A phenylalanine in a loop near the end of the target's chain marks one edge of a mostly helical site, where hydrophobic side chains lie beside several acidic ones. The target is a protein from Actinomycetes containing a BetI-type transcriptional repressor C-terminal domain, and the binder is a nanobody. Every structure here is a prediction, and each verdict on binding comes from computational assessment of the modelled interface, not from experiment.

Target sequence: MLPLRPDARATSRMNAAYVLEAMHDPTLQRQVGIGLREGRAMVGRLIRQALEDGHMPADRDPDIETDLILALTGFATLIELDVVEPQAALAAIDQHLDRLFRPAA

Starting nanobody: EVQLQESGGGLVQAGGSLRLSCAASGSISFVLFAGWYRQAPGKQREVVAVILLSGRTIYVDSVKGRFTISRDNAKNTVYLQMNSLKPEDTAVYYCNVLSIGPIIVAEWGKGTLVTVSS

Numbering runs sequentially along each chain rather than following an antibody scheme. Each candidate is compared with the baseline, the best design so far. Substitutions are always in the binder.

What happens with F30->L in CDR1? The substitution is predicted to be tolerated, and the baseline stays. F30 rests against target A8, I79, P86 and L90, whereas the smaller leucine only grazes L90. Giving up so much packing at no apparent cost suggests that this patch contributes little.

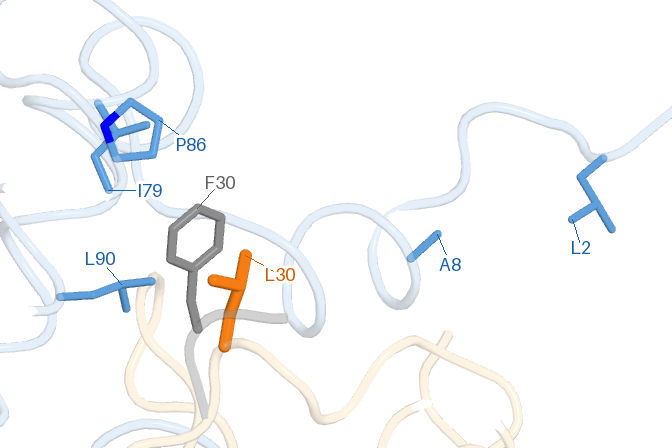
F30->L near target A8, I79, P86 and L90, with the old side chain gray, the new one orange and target residues blue. In every panel, a dashed line is a polar contact in that particular model; some don't hold up in repeat predictions, and the text doesn't count them.

How does the binder fare with L53->I and S54->A in CDR2, together with S99->G in CDR3? Predicted affinity is about the same, so none is kept. Position 53 goes from packing against target M1, L90 and I93 to brushing L90. Alanine lacks the hydroxyl of S54, and the hydrogen bonds to target D94 and D98 disappear. Position 99 stays at the fringe of target T73. The contacts do not explain why these losses go unpunished.

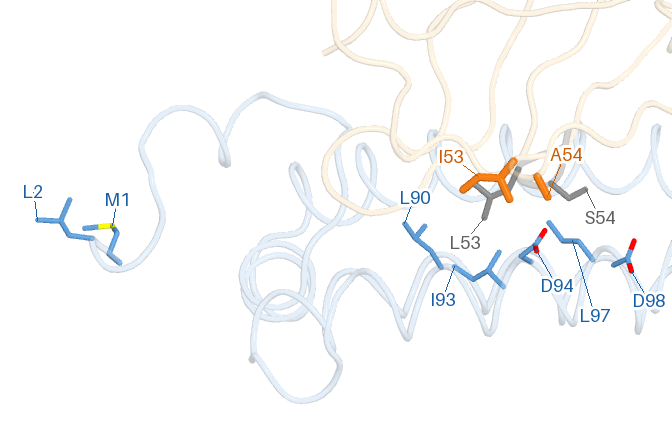
L53->I and S54->A beside target L90, I93, D94 and D98.

Does I104->F in CDR3 make a difference? This candidate is neither a better nor a poorer predicted binder and is set aside. Isoleucine leans on target L36, but the larger ring finds no lasting partner. Binder I100 picks up target A76, which may offset the loss.

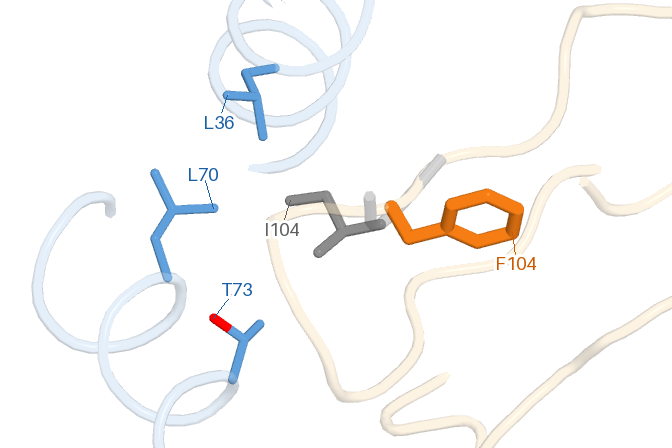
I104->F with target L36, L70 and T73.

What follows from L52->N in CDR2? Predicted affinity falls, and leucine stays. L52 lies against target F101, the phenylalanine at the site's edge. With asparagine, the complex cannot be modelled reliably. Losing a hydrophobic partner for the ring could matter, but there are no dependable new contacts to confirm it.

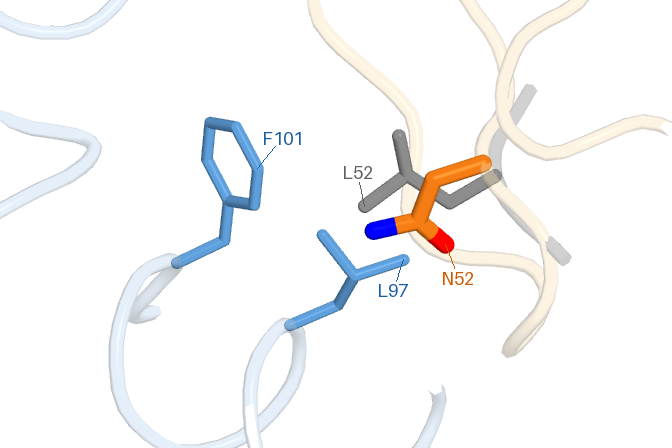
L52->N next to target L97 and F101.

And L53->M? Predicted binding holds steady, leaving the baseline in place. The flexible methionine keeps leucine's contacts with target L90 and I93 while letting go of M1. One hydrophobic side chain seems to serve about as well as the other.

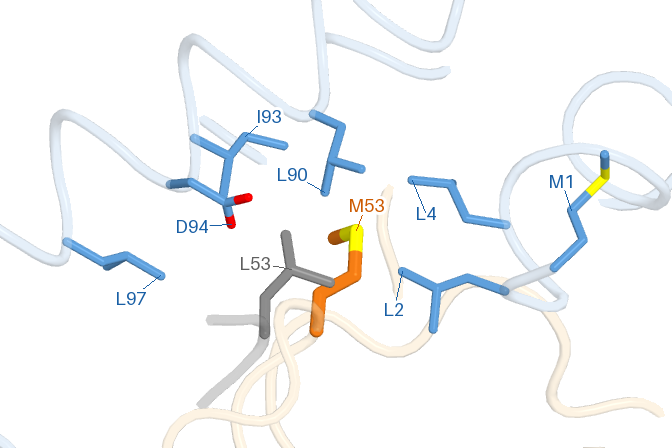
L53->M among target M1, L90, I93 and D94.

What does L52->K do? It is predicted to impair binding and is discarded. A long, positively charged side chain replaces the leucine that touches target F101. As with asparagine, no trustworthy pose emerges, so the cause remains uncertain.

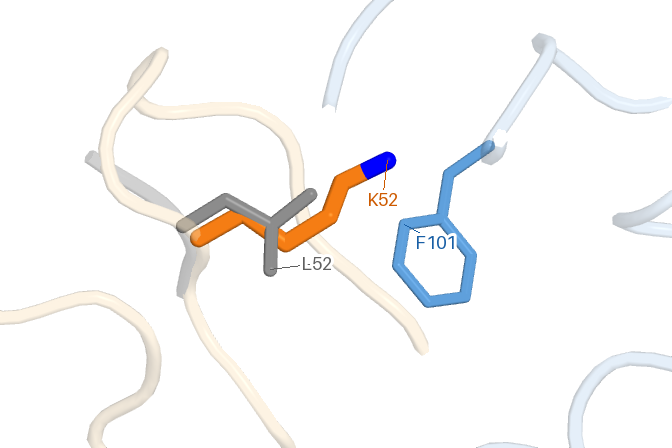
L52->K beside target F101.

Does S54->T change anything? The stability of the complex is predicted to be much the same, and serine remains. Threonine also has a hydroxyl, yet it simply rests on target D94 instead of reproducing the hydrogen bonds to D94 and D98. New packing elsewhere, including binder L52 against target L97, may compensate.

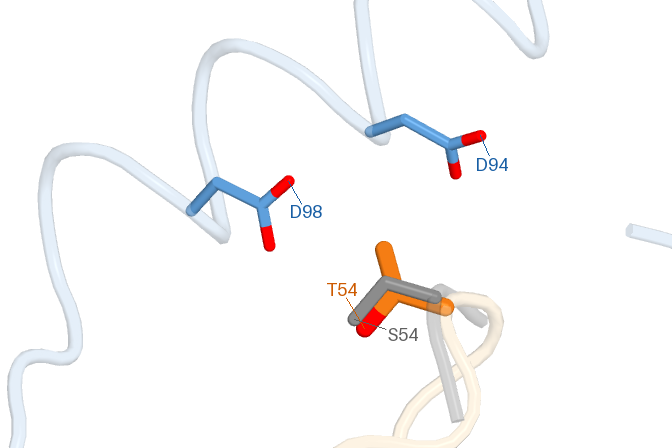
S54->T with target D94 and D98.

How about S29->L in CDR1? Leucine is predicted to be tolerated without benefit, so it is not adopted. Serine only skims target A8, and leucine makes no consistent contact. A hydrophobic side chain has little to offer unless it reaches a surface to bury.

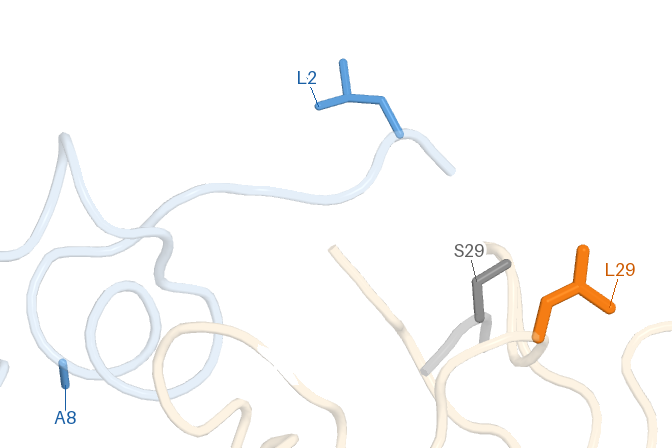
S29->L near target L2 and A8.

What comes of L53->R? Predicted affinity rises sharply, and this candidate becomes the baseline. Arginine gives up leucine's contacts with target M1 and I93, but still packs against L90 and forms a salt bridge with D94. Its hydrocarbon stem and charged tip suit a spot where hydrophobic and acidic residues meet. The salt bridge, which neither isoleucine nor methionine can make, probably explains the gain, even though binder S54 loses its backbone hydrogen bond to D94.

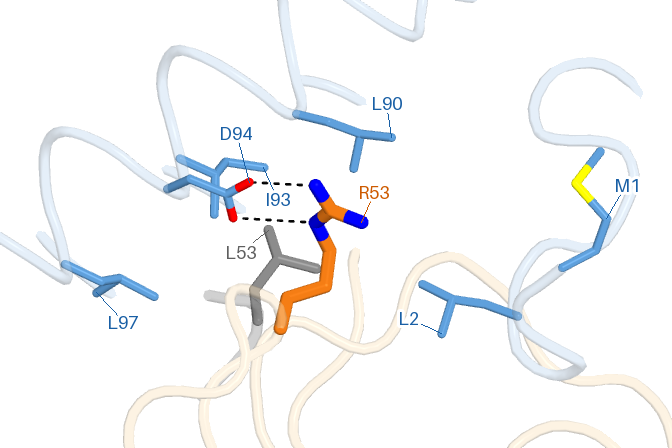
L53->R among target M1, L90, I93 and D94.

With R53 in place, what is the effect of R56->D in CDR2? It is predicted to destabilize the complex, so R56 is retained. The arginine lies against target D98 and hydrogen bonds to the backbone of D98 and F101. Aspartate keeps no stable contact, and the binder shifts. It is probably too short, cannot donate those bonds, and brings negative charge toward an acidic patch.

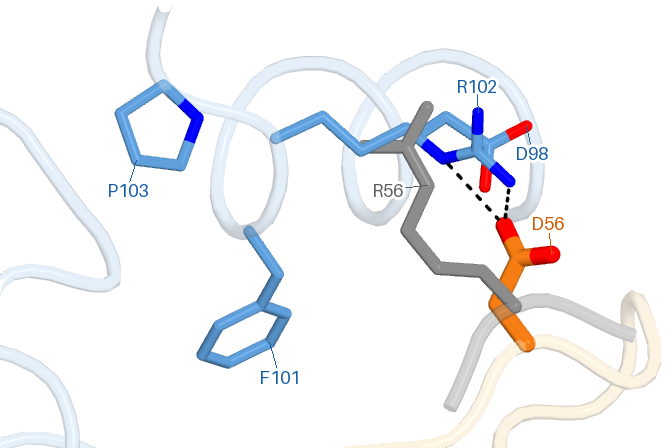
R56->D near target D98, F101, R102 and P103.

Where does L52->D lead? Predicted affinity hardly moves, and the baseline stands. Leucine now packs against target L97, which aspartate scarcely reaches. The binder repositions, with its F33 meeting target I69 and L97 and its R56 meeting F101, perhaps making up the difference. Position 52 therefore need not always be hydrophobic, although asparagine and lysine were tried without R53 and are not directly comparable.

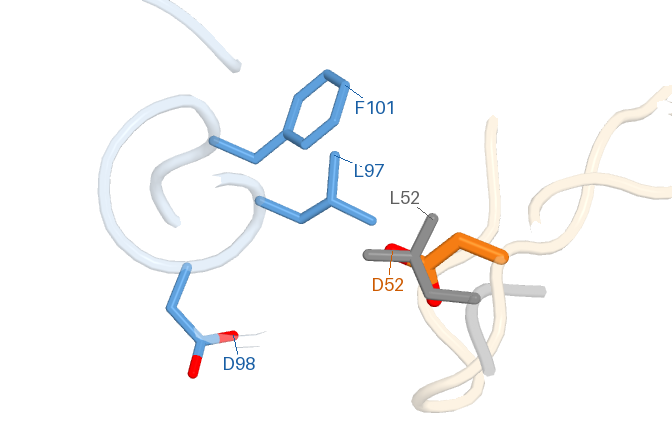
L52->D with target L97, D98 and F101.

What about I104->P? The result is a better predicted binder, which takes over as the baseline. Isoleucine in this complex touches target G39 and T73, and proline keeps only T73. The gains appear nearby, as binder L98, I100 and P102 reach target T73, I93 and A16, respectively. Proline restricts the backbone and may hold CDR3 in a shape that fits the site.

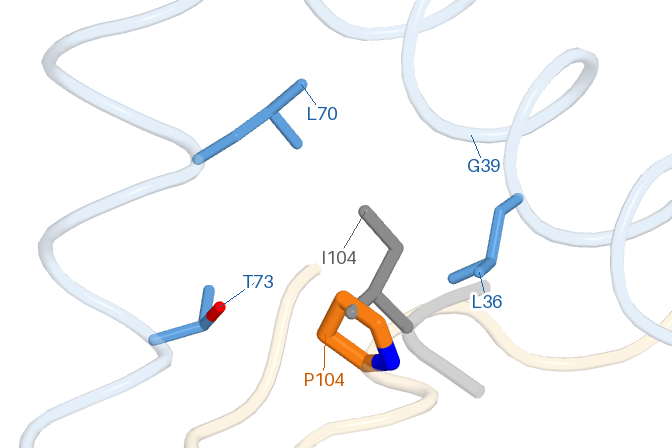
I104->P beside target L36, G39, L70 and T73.

How does V50->D in CDR2 turn out? It is predicted to be severely damaging and is rejected. Both side chains sit against target L46, but aspartate places a charge on a hydrophobic surface, where shedding water is likely to be costly. The pose moves, and binder L32 and F33 lose target L72 and M42, respectively. A contact can persist while its chemistry becomes unfavorable.

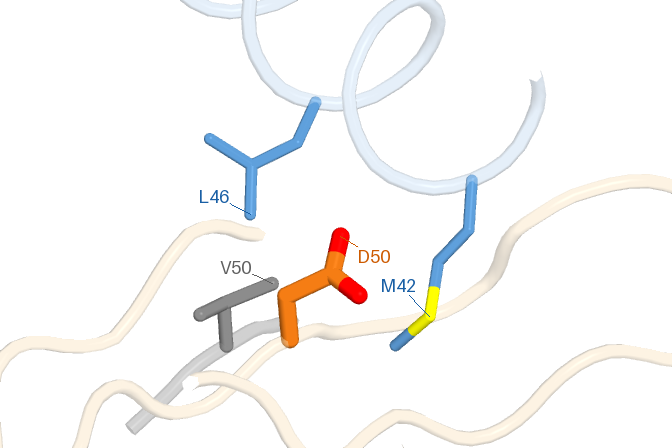
V50->D with target M42 and L46.

What happens when F33->N in CDR1, R53->Y in CDR2 and I103->F in CDR3 arrive together? Predicted affinity falls steeply, and all three are dropped. In the baseline, F33 covers target M42, V43 and L46, R53 pairs with D94, and I103 meets Y18 and V19. The candidate has no reliable pose. Removing the ring at 33, removing the charge at 53 or adding bulk at 103 could each hurt, and their effects cannot be separated.

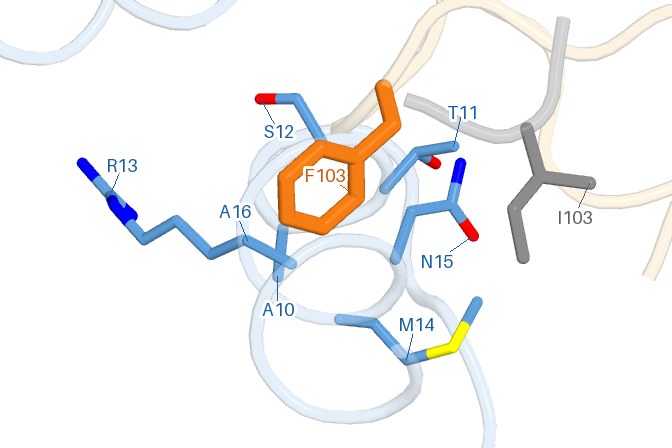
I103->F, overlaid on the baseline's pose, near target residues A10 through A16.

And the combination of F30->N in CDR1 with V97->G and G101->S in CDR3? Together they are predicted to improve binding, and all three enter the baseline. N30 gives up the phenylalanine's contact with target L90, while position 97 remains marginal to target M42. S101 preserves glycine's backbone-to-backbone hydrogen bond with target T73 and adds further hydrogen bonding to that residue. The pose adjusts, bringing binder L32 onto target T73 and binder L98 onto target L70. Firmer anchoring around T73 is a plausible explanation, but no single substitution can be credited.

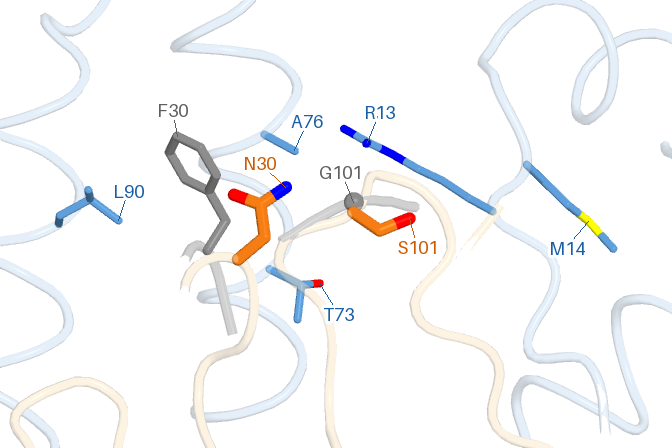
G101->S and F30->N with target T73, A76 and L90.

What does L98->V in CDR3 bring? This candidate is a poorer predicted binder, so leucine stays. L98 nestles among target M42, V43, L70 and T73. Valine, one carbon shorter, loses L70 and only brushes the rest, and the hydrogen bonds from binder S101 to target T73 vanish. Reach appears to matter here as well as hydrophobicity.

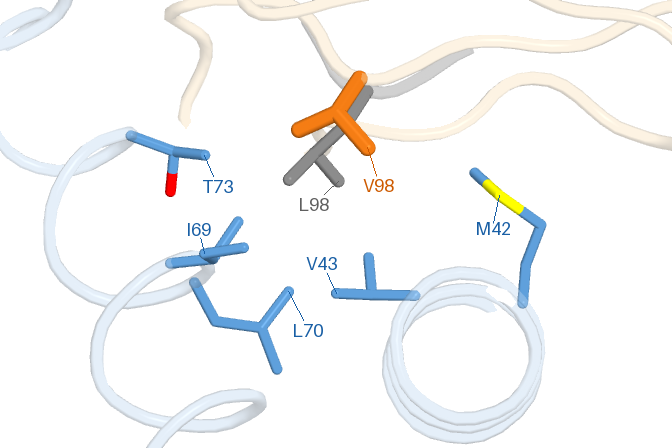
L98->V among target M42, V43, L70 and T73.

Does L32->S in CDR1 alter the picture? It is predicted to be tolerated, and the baseline is unchanged. Leucine contacts target L72, T73, I93 and L97, whereas the small, polar serine makes only glancing contact with L90, I93 and L97. Binder N30 and R53 gain packing against target L90 and D94, respectively, but the contacts do not fully explain why so little changes.

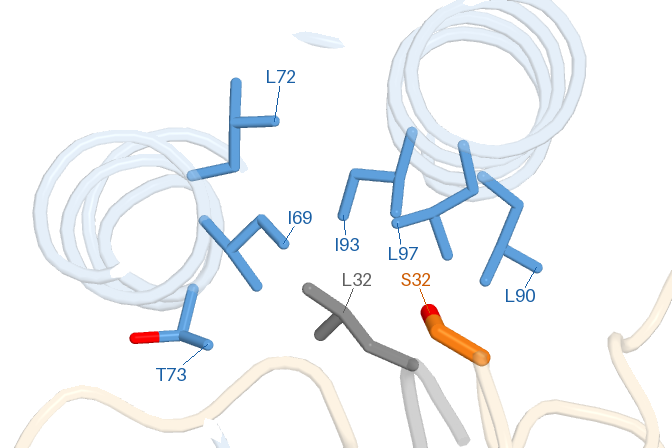
L32->S near target L72, T73, I93 and L97.

What is the effect of P104->L? The substitution is predicted to destabilize the complex and is not kept. Proline fits against target L36 and T73, while leucine just skims L36. Binder L32 also loses target T73, and binder L98 loses target M42. Since isoleucine trails proline too, and phenylalanine only matches isoleucine, loop shape seems to count for more than side-chain size.

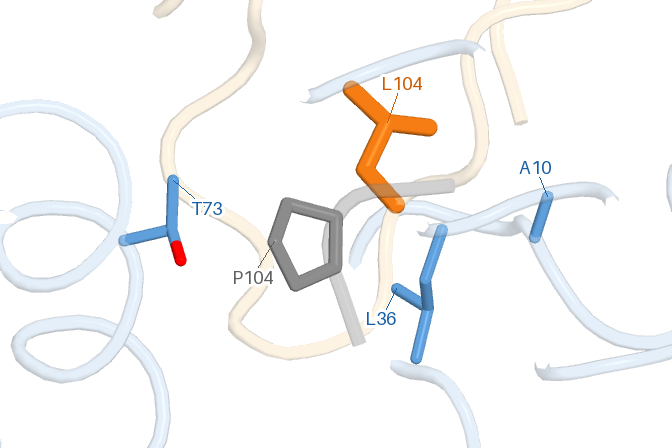
P104->L beside target L36 and T73.

The best design overall carries F30->N, L53->R, V97->G, G101->S and I104->P. It is a far better predicted binder than the starting nanobody, and its interface is modelled with confidence.

Final nanobody: EVQLQESGGGLVQAGGSLRLSCAASGSISNVLFAGWYRQAPGKQREVVAVILRSGRTIYVDSVKGRFTISRDNAKNTVYLQMNSLKPEDTAVYYCNGLSISPIPVAEWGKGTLVTVSS

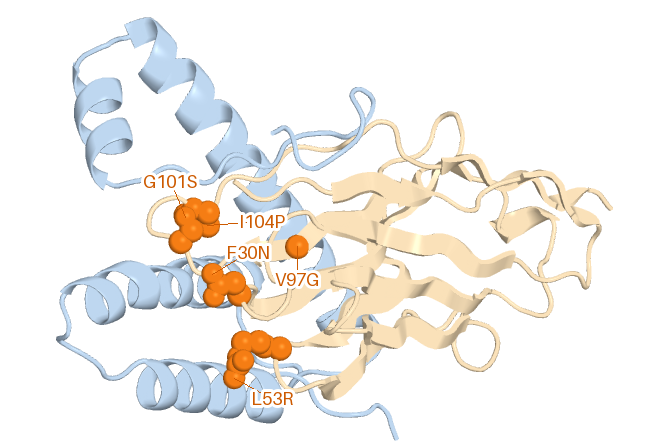
The final complex, with the target pale blue, the binder pale orange and side chains that differ from the start as orange spheres.

For this target, the predictions favor a hydrophobic center with positive charge along the acidic edge. Target M42, V43, L46 and L70 are served by nonpolar binder side chains: valine at 50, a full-length leucine at 98 and phenylalanine at 33, though the last is never tested alone. Toward target D94, D98 and F101, the predictions favor arginine at binder 53 for its salt bridge and at 56 for its hydrogen bonds to the backbone. Around target L36 and T73, they favor proline at binder 104, with hydrogen bonding from serine at 101 supported only as part of a combination.

Binder positions 29, 30, 32 and 54 appear more forgiving. Leucine is a sound predicted choice at 52, where aspartate is tolerated but asparagine and lysine fare poorly in the starting design. The predictions otherwise argue against aspartate at 50 or 56, shortening the side chain at 98, and exchanging the proline at 104 for leucine.